A nanobody against a PaaI family thioesterase

The target, a PaaI family thioesterase from Cellvibrionales: MMNPESFNKDDQDNLPGLLGIKVLEVGKSRLVAKLDVTRKHMAINGYLHAGSVISLADSSAGYGCMANLPEDATGFTTIEIKSNLLGTVTKGTVRCVASCIHSGRTTQIWECEVISEDSKKMLAKFSCTQLILYR

The starting nanobody: QVQLVESGGGLVQAGGSLRLSCAASGSITSLNIYGWYRQAPGKQRELVAAITTDDRTNYADSVKGRFTISRDNAKNTVYLQMNSLKPGDTAVYYCNLRLFRGSLADRYWGQGTQVTVSS

In silico complex, binder last:
């Protein structure tokens, strides 16, 4: 299993680092990450920006795919994202649980549940398709 | 660009030991896996041992208990200690590095070092 801190270190200077996304757990076909909400994650209306939520979910699913790549794969690319935004928060910690629901040779499908840590309220359901690349 | 340079191969009598080294240079991310592979004449290249950044290891059944993989992250170097060598261990040994850079999982190979085990 890959170390959560290696994900955090390698991306600290990229978008996940800019947003403060931290991987917490790397499991078999499962990954958990978090985001501590600040003003920079907000939309002008004072609620959590949909892009902050989608970035957390997309990063989590990407890291999950990376940790579950076939040995002969050279990488992957995301070819579809869908997110239903079901709630919001103005503060606190937001947790994302990414789960692999399909892992084939050429595609992986990941789903994410984005939840407020404090209230346990569901903020989003997210799904994506990763196309697995070979030489 | 990443380059891998192996050293430490040679001729050794059965029962002997060798230590292979592989030094990596270039831009190396924290998410990576070093491996040693080998290829005997007329056979396919096979995994011998692999080690992650956090020192988790995997060995081929044919070398368990005899070979030990280790790494020095500060030097970007991976080692293979080979003990109780057998003629069947004769092969070209290749260093491999799998680097994870976001959605990319690039592999780099060394040129190989010959290990010959005589009776």
């Amino acid at each position: 299993m890959m170390n959560p801190e290696s994900f955090n270190k390698d991306d600290q200077d990229n978008l996940p680092g800019l947003l403060g996304i931290k991987v917490l757990e790397v499991g078999k076909s499962r990954l958990v990450a978090k985001l501590d909400v600040t003003r920079k994650h907000m939309a002008i209306n004072g609620y959590l920006h949909a892009g902050s939520v989608i970035s957390l979910a997309d990063s989590s699913a990407g890291y999950g795919c990376m940790a579950n790549l076939p040995e002969d794969a050279t990488g992957f690319t995301t070819i579809e994202i869908k997110s239903n935004l079901l709630g919001t928060v103005t503060k606190g910690t937001v947790r994302c649980v990414a789960s692999c629901i399909h892992s084939g040779r050429t595609t992986q499908i990941w789903e994410c549940e984005v939840i407020s840590e404090d209230s346990k309220k569901m903020l989003a359901k997210f799904s994506c398709t990763q196309l697995i690349l070979y030489r | 660009q990443v380059q891998l340079v192996e050293s430490g191969g040679g001729l050794v009598q059965a029962g002997g030991s060798l230590r292979l080294s592989c030094a990596a240079s270039g831009s190396i991310t924290s998410l990576n896996i070093y491996g040693w592979y080998r290829q005997a004449p007329g056979k396919q290249r096979e995994l011998v041992a692999a080690i992650t950044t956090d020192d988790r290891t995997n060995y081929a059944d044919s070398v368990k208990g005899r070979f030990t993989i280790s790494r020095d992250n500060a030097k970007n170097t991976v080692y293979l200690q080979m003990n109780s060598l057998k003629p069947g261990d004769t092969a070209v040994y290749y260093c491999n590095l799998r680097l994870f850079r976001g959605s990319l999982a690039d592999r780099y190979w060394g040129q190989g070092t010959q290990v010959t085990v005589s009776s």

The site comprised the target's N-terminal loop (M1 to N3), the helical residues S6, F7, K9, D10 and M66, a loop spanning L69 to A73, and the strand from T74 to F76. The nanobody's CDR1 and CDR2 faced the N-terminal region, while CDR3 reached M2, M66, the second loop and the strand. Numbering runs sequentially along each chain and follows no antibody scheme. All structures and binding outcomes here came from computer prediction, and none was measured.

1. The first design carried D106E in CDR3, where the aspartate had only grazed the target's T74. The predicted outcome was a gain in binding. The glutamate made no lasting contact with the target, although the nanobody's A105 now packed against T74 and its F100 drew away from M66. These shifts did not clearly explain the gain. D106E was carried forward in the running best.

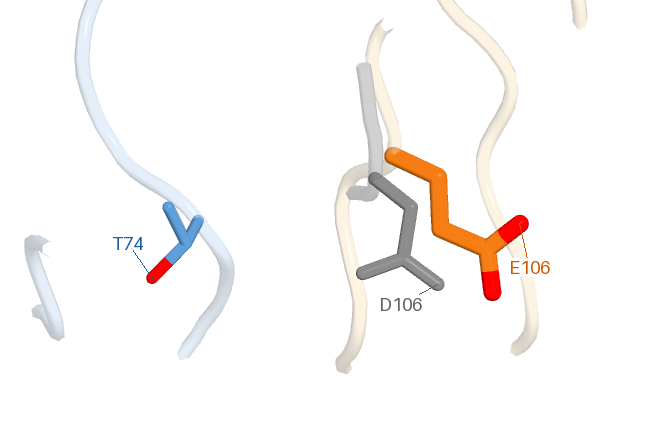
D106E beside the target's T74, with the old side chain in gray, the new one in orange and target residues in blue. The close-ups each come from a single predicted structure, whose polar contacts are dashed; the discussion ignores those that don't recur across predictions.

2. D54V replaced a CDR2 aspartate that rested against the target's N3. The binding prediction was a large loss, and the design was set aside. No reliable pose emerged, so new contacts could not be read. A branched hydrocarbon was probably a poor substitute for a carboxylate beside a polar asparagine.

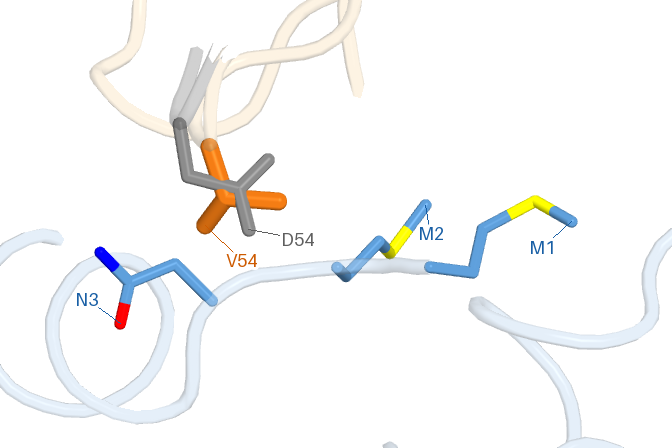
D54V laid onto the earlier design's pose, with the target's M1, M2 and N3.

3. S30R changed a CDR1 serine that lay against the target's S6 and hydrogen bonded to D10 through both backbone and side chain. This variant's predicted affinity was about level with the running best, which was retained. The arginine kept the backbone bond, formed a salt bridge with D10 and packed against S6, K9 and D10. The cost of ordering a long side chain near the positive K9 may have offset the new ion pair.

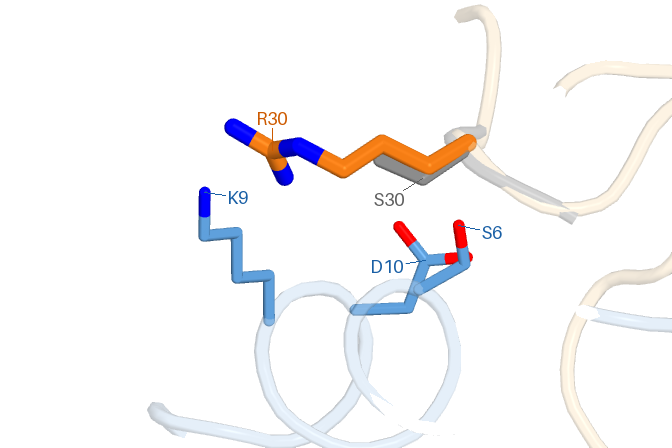
S30R with the target's S6, K9 and D10.

4. L31Y altered the next residue, a leucine that nestled against the target's M2, F7 and S6 while its backbone bonded to D10. Under this replacement, the interface was predicted to become much weaker, and leucine stayed. The complex could not be modelled with confidence. The likely reason was that a tyrosine ring needed more room than this largely nonpolar patch offered.

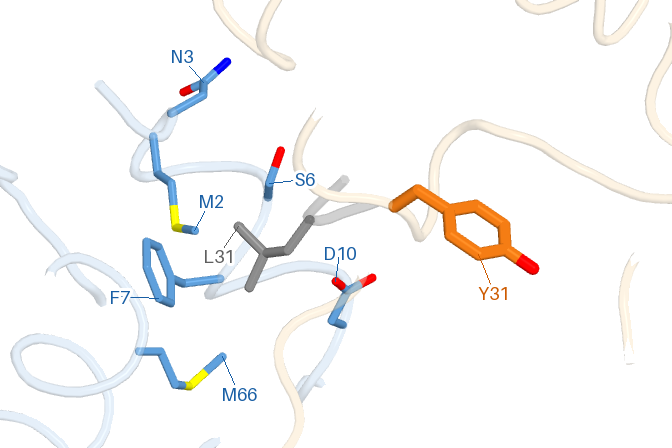
L31Y laid onto the earlier design's pose, among the target's M2, N3, S6, F7, D10 and M66.

5. A105Y enlarged a CDR3 alanine that packed against the target's T74 and shared a backbone hydrogen bond with it. The computed outcome was a large loss of binding, and the replacement was dropped. No dependable pose was found. Backbone pairing requires two chains to lie close together, and the bulky ring may have held them apart.

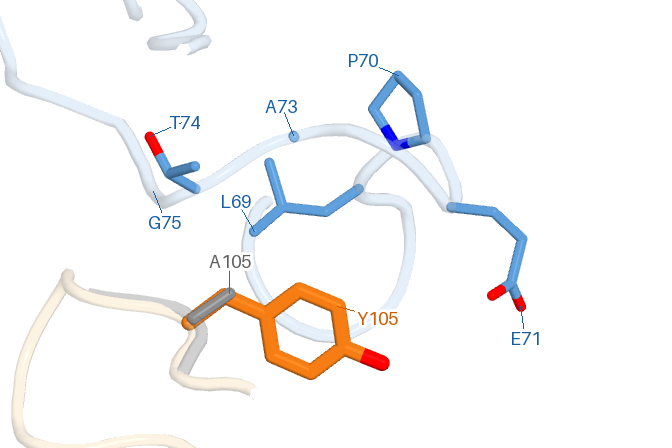
A105Y with the target's L69, P70, E71, A73, T74 and G75.

6. S103T added a methyl group to a CDR3 serine that lay against the target's F76 and bonded to its backbone through both main chain and side chain. The prediction for binding was no real change, so the running best stood. Threonine preserved all of these interactions, and the nanobody's F100 regained contact with M66. The retained hydroxyl apparently did the same work as before.

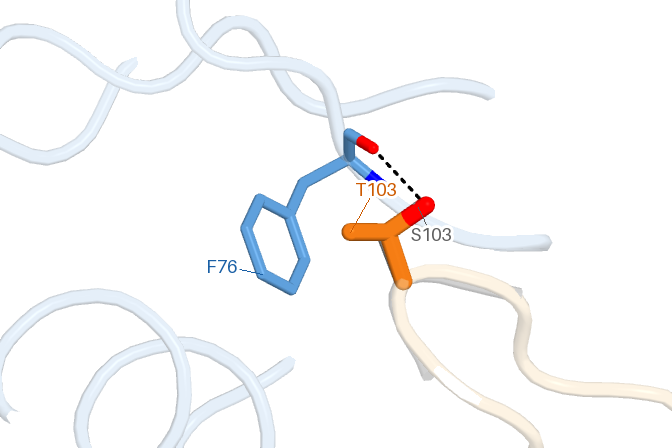
S103T with the target's F76.

7. D54S returned to the aspartate beside the target's N3. This variant lost predicted affinity and was not kept. The serine hydrogen bonded to the backbone of M1 but no longer packed against N3. Since valine had also fared poorly, the position seemed to prefer the shape or charge of aspartate, with a small polar group only a partial substitute.

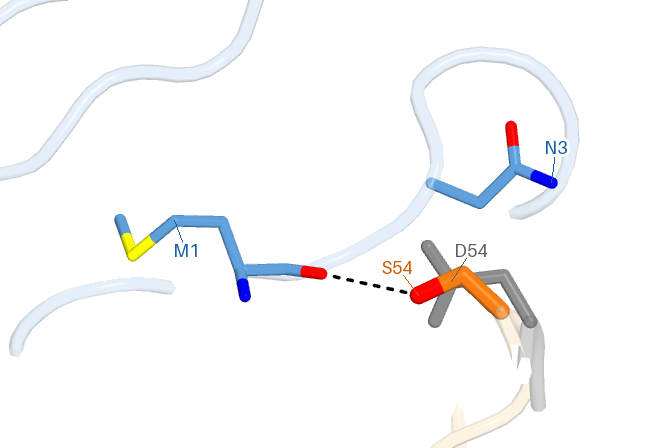
D54S with the target's M1 and N3.

8. R98Y replaced a CDR3 arginine that formed a salt bridge with the target's E71, packed against it, and hydrogen bonded to the backbone of P70, E71 and A73. With tyrosine there, the modelled interface became far weaker, and arginine remained. The design had no trustworthy pose. A neutral phenol presumably could not stand in for a charged group able to donate hydrogen bonds to several carbonyls at once.

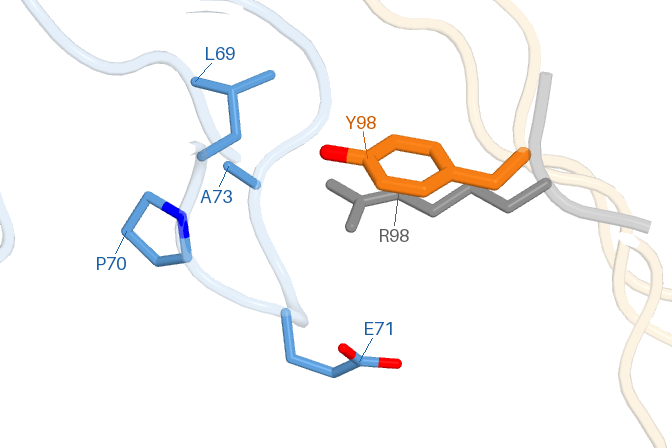
R98Y with the target's L69, P70, E71 and A73.

9. S103N put an amide in place of the serine paired with the target's F76. The expected outcome was essentially unchanged binding, and serine was retained. Asparagine reproduced the packing and the hydrogen bonds, as threonine had. Any of these small polar side chains appeared adequate, perhaps because the pairing of the main chains mattered most.

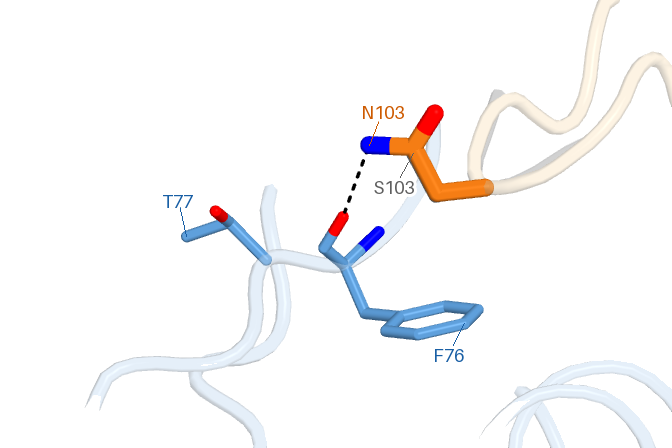
S103N with the target's F76 and T77.

10. L31V shortened the leucine that sat against the target's M2, S6 and F7. The binding prediction was a gain. Valine kept those partners and the backbone bond to D10. Elsewhere in the nanobody, S30 gained a backbone hydrogen bond to S6, I33 met M2, and F100 packed against M66. The smaller side chain probably let the surrounding loops settle closer, which would also fit the result with tyrosine. L31V joined D106E in the running best.

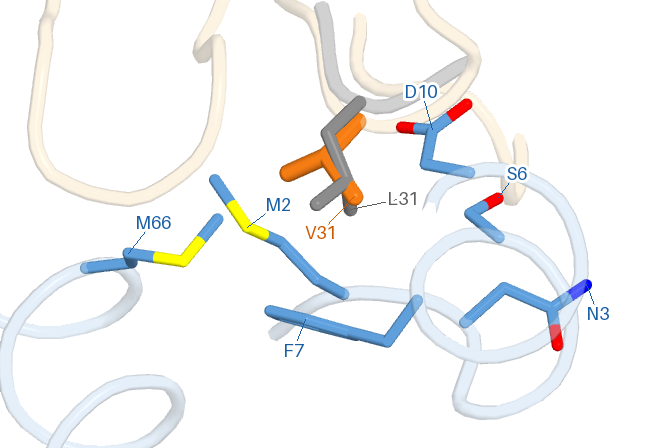
L31V among the target's M2, N3, S6, F7, D10 and M66.

11. T53D changed a CDR2 threonine that only brushed the target's N3 and S6. This variant gained predicted affinity. The aspartate packed against M2 and N3 and hydrogen bonded to S6 and the backbone of N3, while the nanobody's I33 lost its contact with M2. A carboxylate likely suited the start of the target's helix, where a backbone amide and a serine hydroxyl were available as donors. The running best became L31V/T53D/D106E.

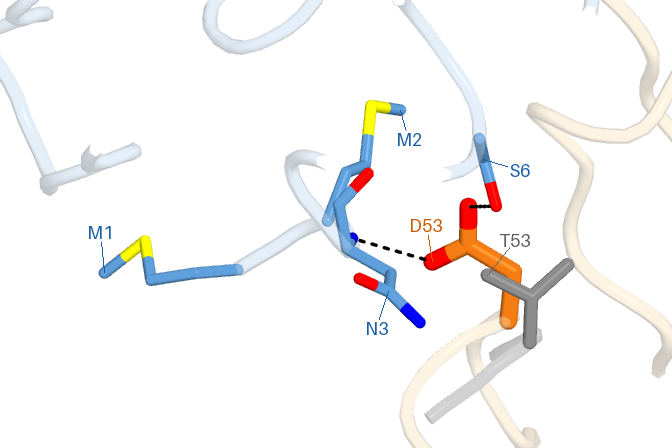
T53D with the target's M1, M2, N3 and S6.

12. G102D gave a side chain to a CDR3 glycine that had only slight contact with the target's M66. Under this replacement, the interface was predicted to weaken, and glycine stayed. The new carboxylate lay close to the target's D11. Repulsion between the two acids was the likely cause, though the loop may also have missed the flexibility of glycine.

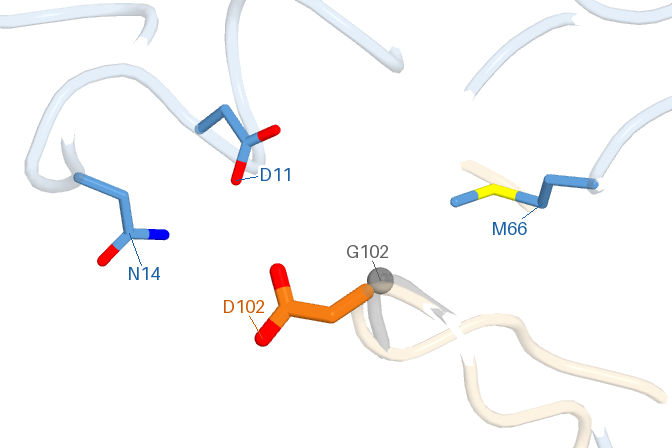
G102D with the target's D11, N14 and M66.

13. D53V replaced the newly acquired aspartate, which engaged the target's M2, N3 and S6. The computed outcome was a loss of binding, so aspartate was kept. Valine made neither hydrogen bond and merely skimmed S6. It resembled the original threonine in its branched shape and sparse contact, supporting the inference that the reach and accepting oxygens of aspartate were what counted.

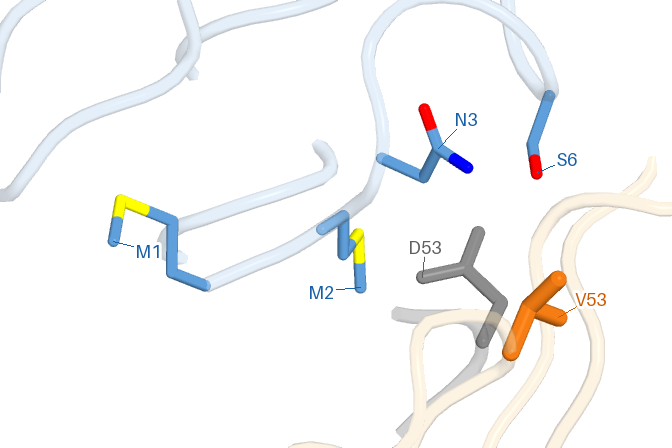
D53V with the target's M1, M2, N3 and S6.

14. V31T exchanged a methyl group for a hydroxyl on the valine packed against the target's M2, S6 and F7. The prediction for binding was a large loss, and the design was discarded. Threonine still touched M2 and F7, and it added hydrogen bonds to D10 and the backbone of S6 while ceasing to pack against S6. Because the two side chains are nearly the same size, polarity was the probable fault: the new bonds may not have repaid the cost of stripping water from a hydroxyl beside nonpolar residues.

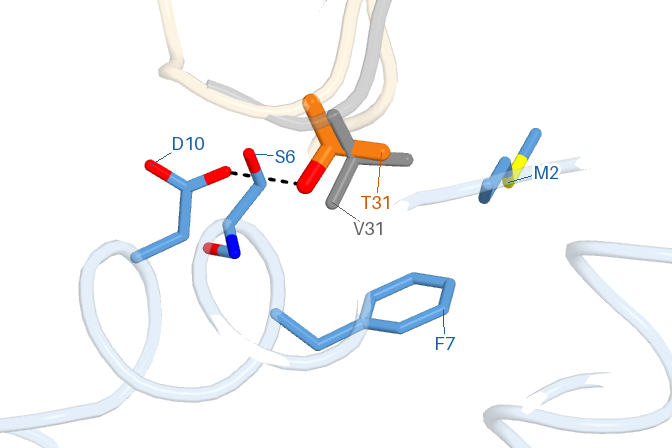
V31T with the target's M2, S6, F7 and D10.

15. F100I replaced a CDR3 phenylalanine that by now packed against the target's M2, M66 and L69. This variant's predicted affinity fell sharply, and phenylalanine remained. Isoleucine reached M2 and M66 but not L69. The nanobody's D53 also lost its packing against M2, and R98 lost its bond to P70 and its packing against E71. The broad ring seemed to bridge the two sides of the site and steady the contacts on each.

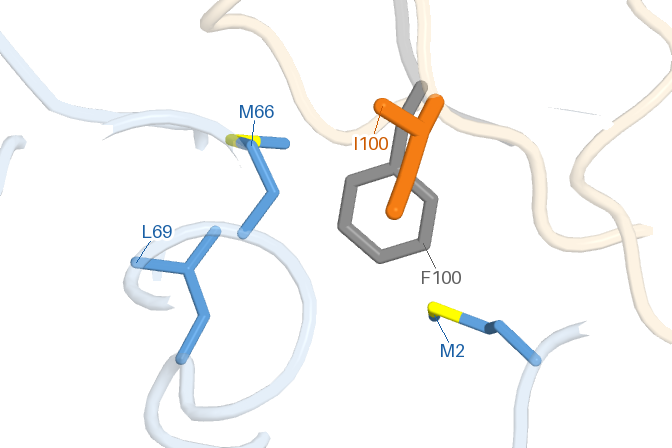
F100I with the target's M2, M66 and L69.

16. R98K kept the charge of the arginine, which in the running best bonded to the backbone of the target's P70 and A73 and packed against E71. With lysine, the modelled interface became weaker, and the replacement was not adopted. Lysine formed a salt bridge with E71 but gave up the backbone bonds. The nanobody's R107 lost its own salt bridge with E71 and gained a bond to the backbone of A73. Taken with the tyrosine result, this suggested that the loop needed the spread of donors on a guanidinium group, and that charge alone was insufficient.

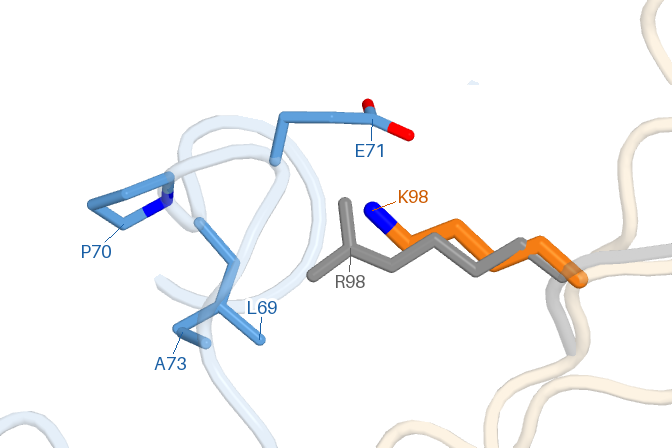
R98K with the target's L69, P70, E71 and A73.

17. V31I lengthened the valine against the target's M2, S6 and F7 by one carbon. The predicted outcome was a loss of binding, and valine stayed. Isoleucine kept the same partners, but the nanobody's D53 no longer packed against M2 and N3, nor F100 against M66. Like leucine, it probably took up enough extra room to hold its neighbours off the target.

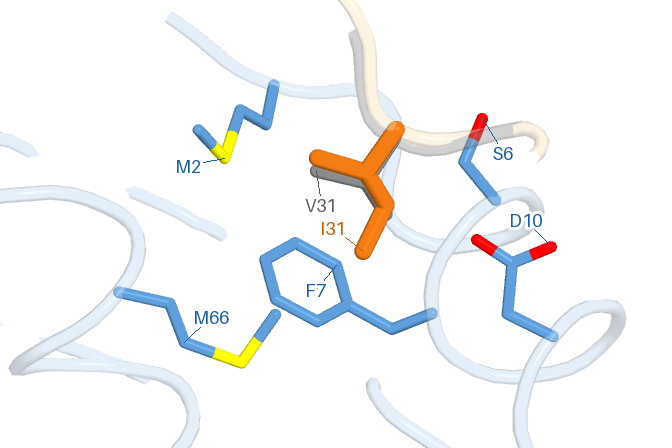
V31I with the target's M2, S6, F7, D10 and M66.

The best design overall was L31V/T53D/D106E, which had a confidently modelled interface and was predicted to bind far better than the starting nanobody.

Its sequence: QVQLVESGGGLVQAGGSLRLSCAASGSITSVNIYGWYRQAPGKQRELVAAITDDDRTNYADSVKGRFTISRDNAKNTVYLQMNSLKPGDTAVYYCNLRLFRGSLAERYWGQGTQVTVSS

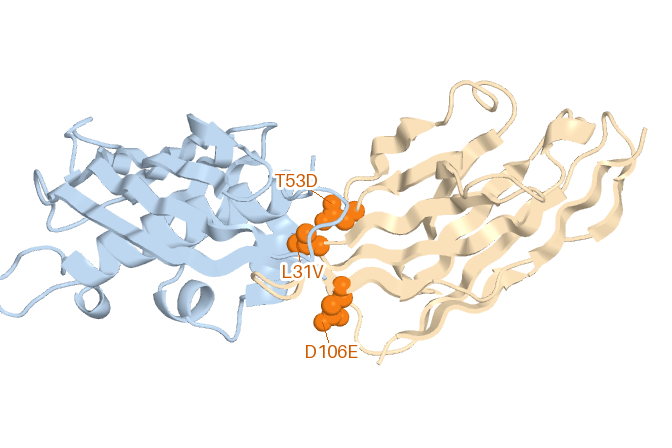
The whole final complex, with the target in pale blue, the nanobody in pale orange and the side chains that differ from the start as orange spheres.

For this target, the predictions favored a nonpolar centre with well-placed hydrogen bonds around it. The nanobody needed a compact hydrocarbon at position 31, best supplied by valine, against the target's M2 and F7, and the phenylalanine ring at 100 to span M2, M66 and L69. Aspartates at 53 and 54 suited the N-terminal residues around N3. Arginine at 98 held the backbone of P70 and A73, with R107 pairing with E71. Along the target's strand, a small polar residue at 103 and alanine at 105 allowed backbone pairing with F76 and T74. Position 30 bonded to D10 with either serine or arginine, and glutamate was preferred at 106 for reasons the contacts did not reveal.

The predictions argued against extra bulk or polarity at 31, a large ring at 105, valine at 53 or 54, an acid at 102 near the target's D11, and giving up either the arginine at 98 or the aromatic ring at 100. A new hydrogen bond or salt bridge did not by itself raise predicted affinity, and its value seemed to depend on keeping the surrounding fit intact.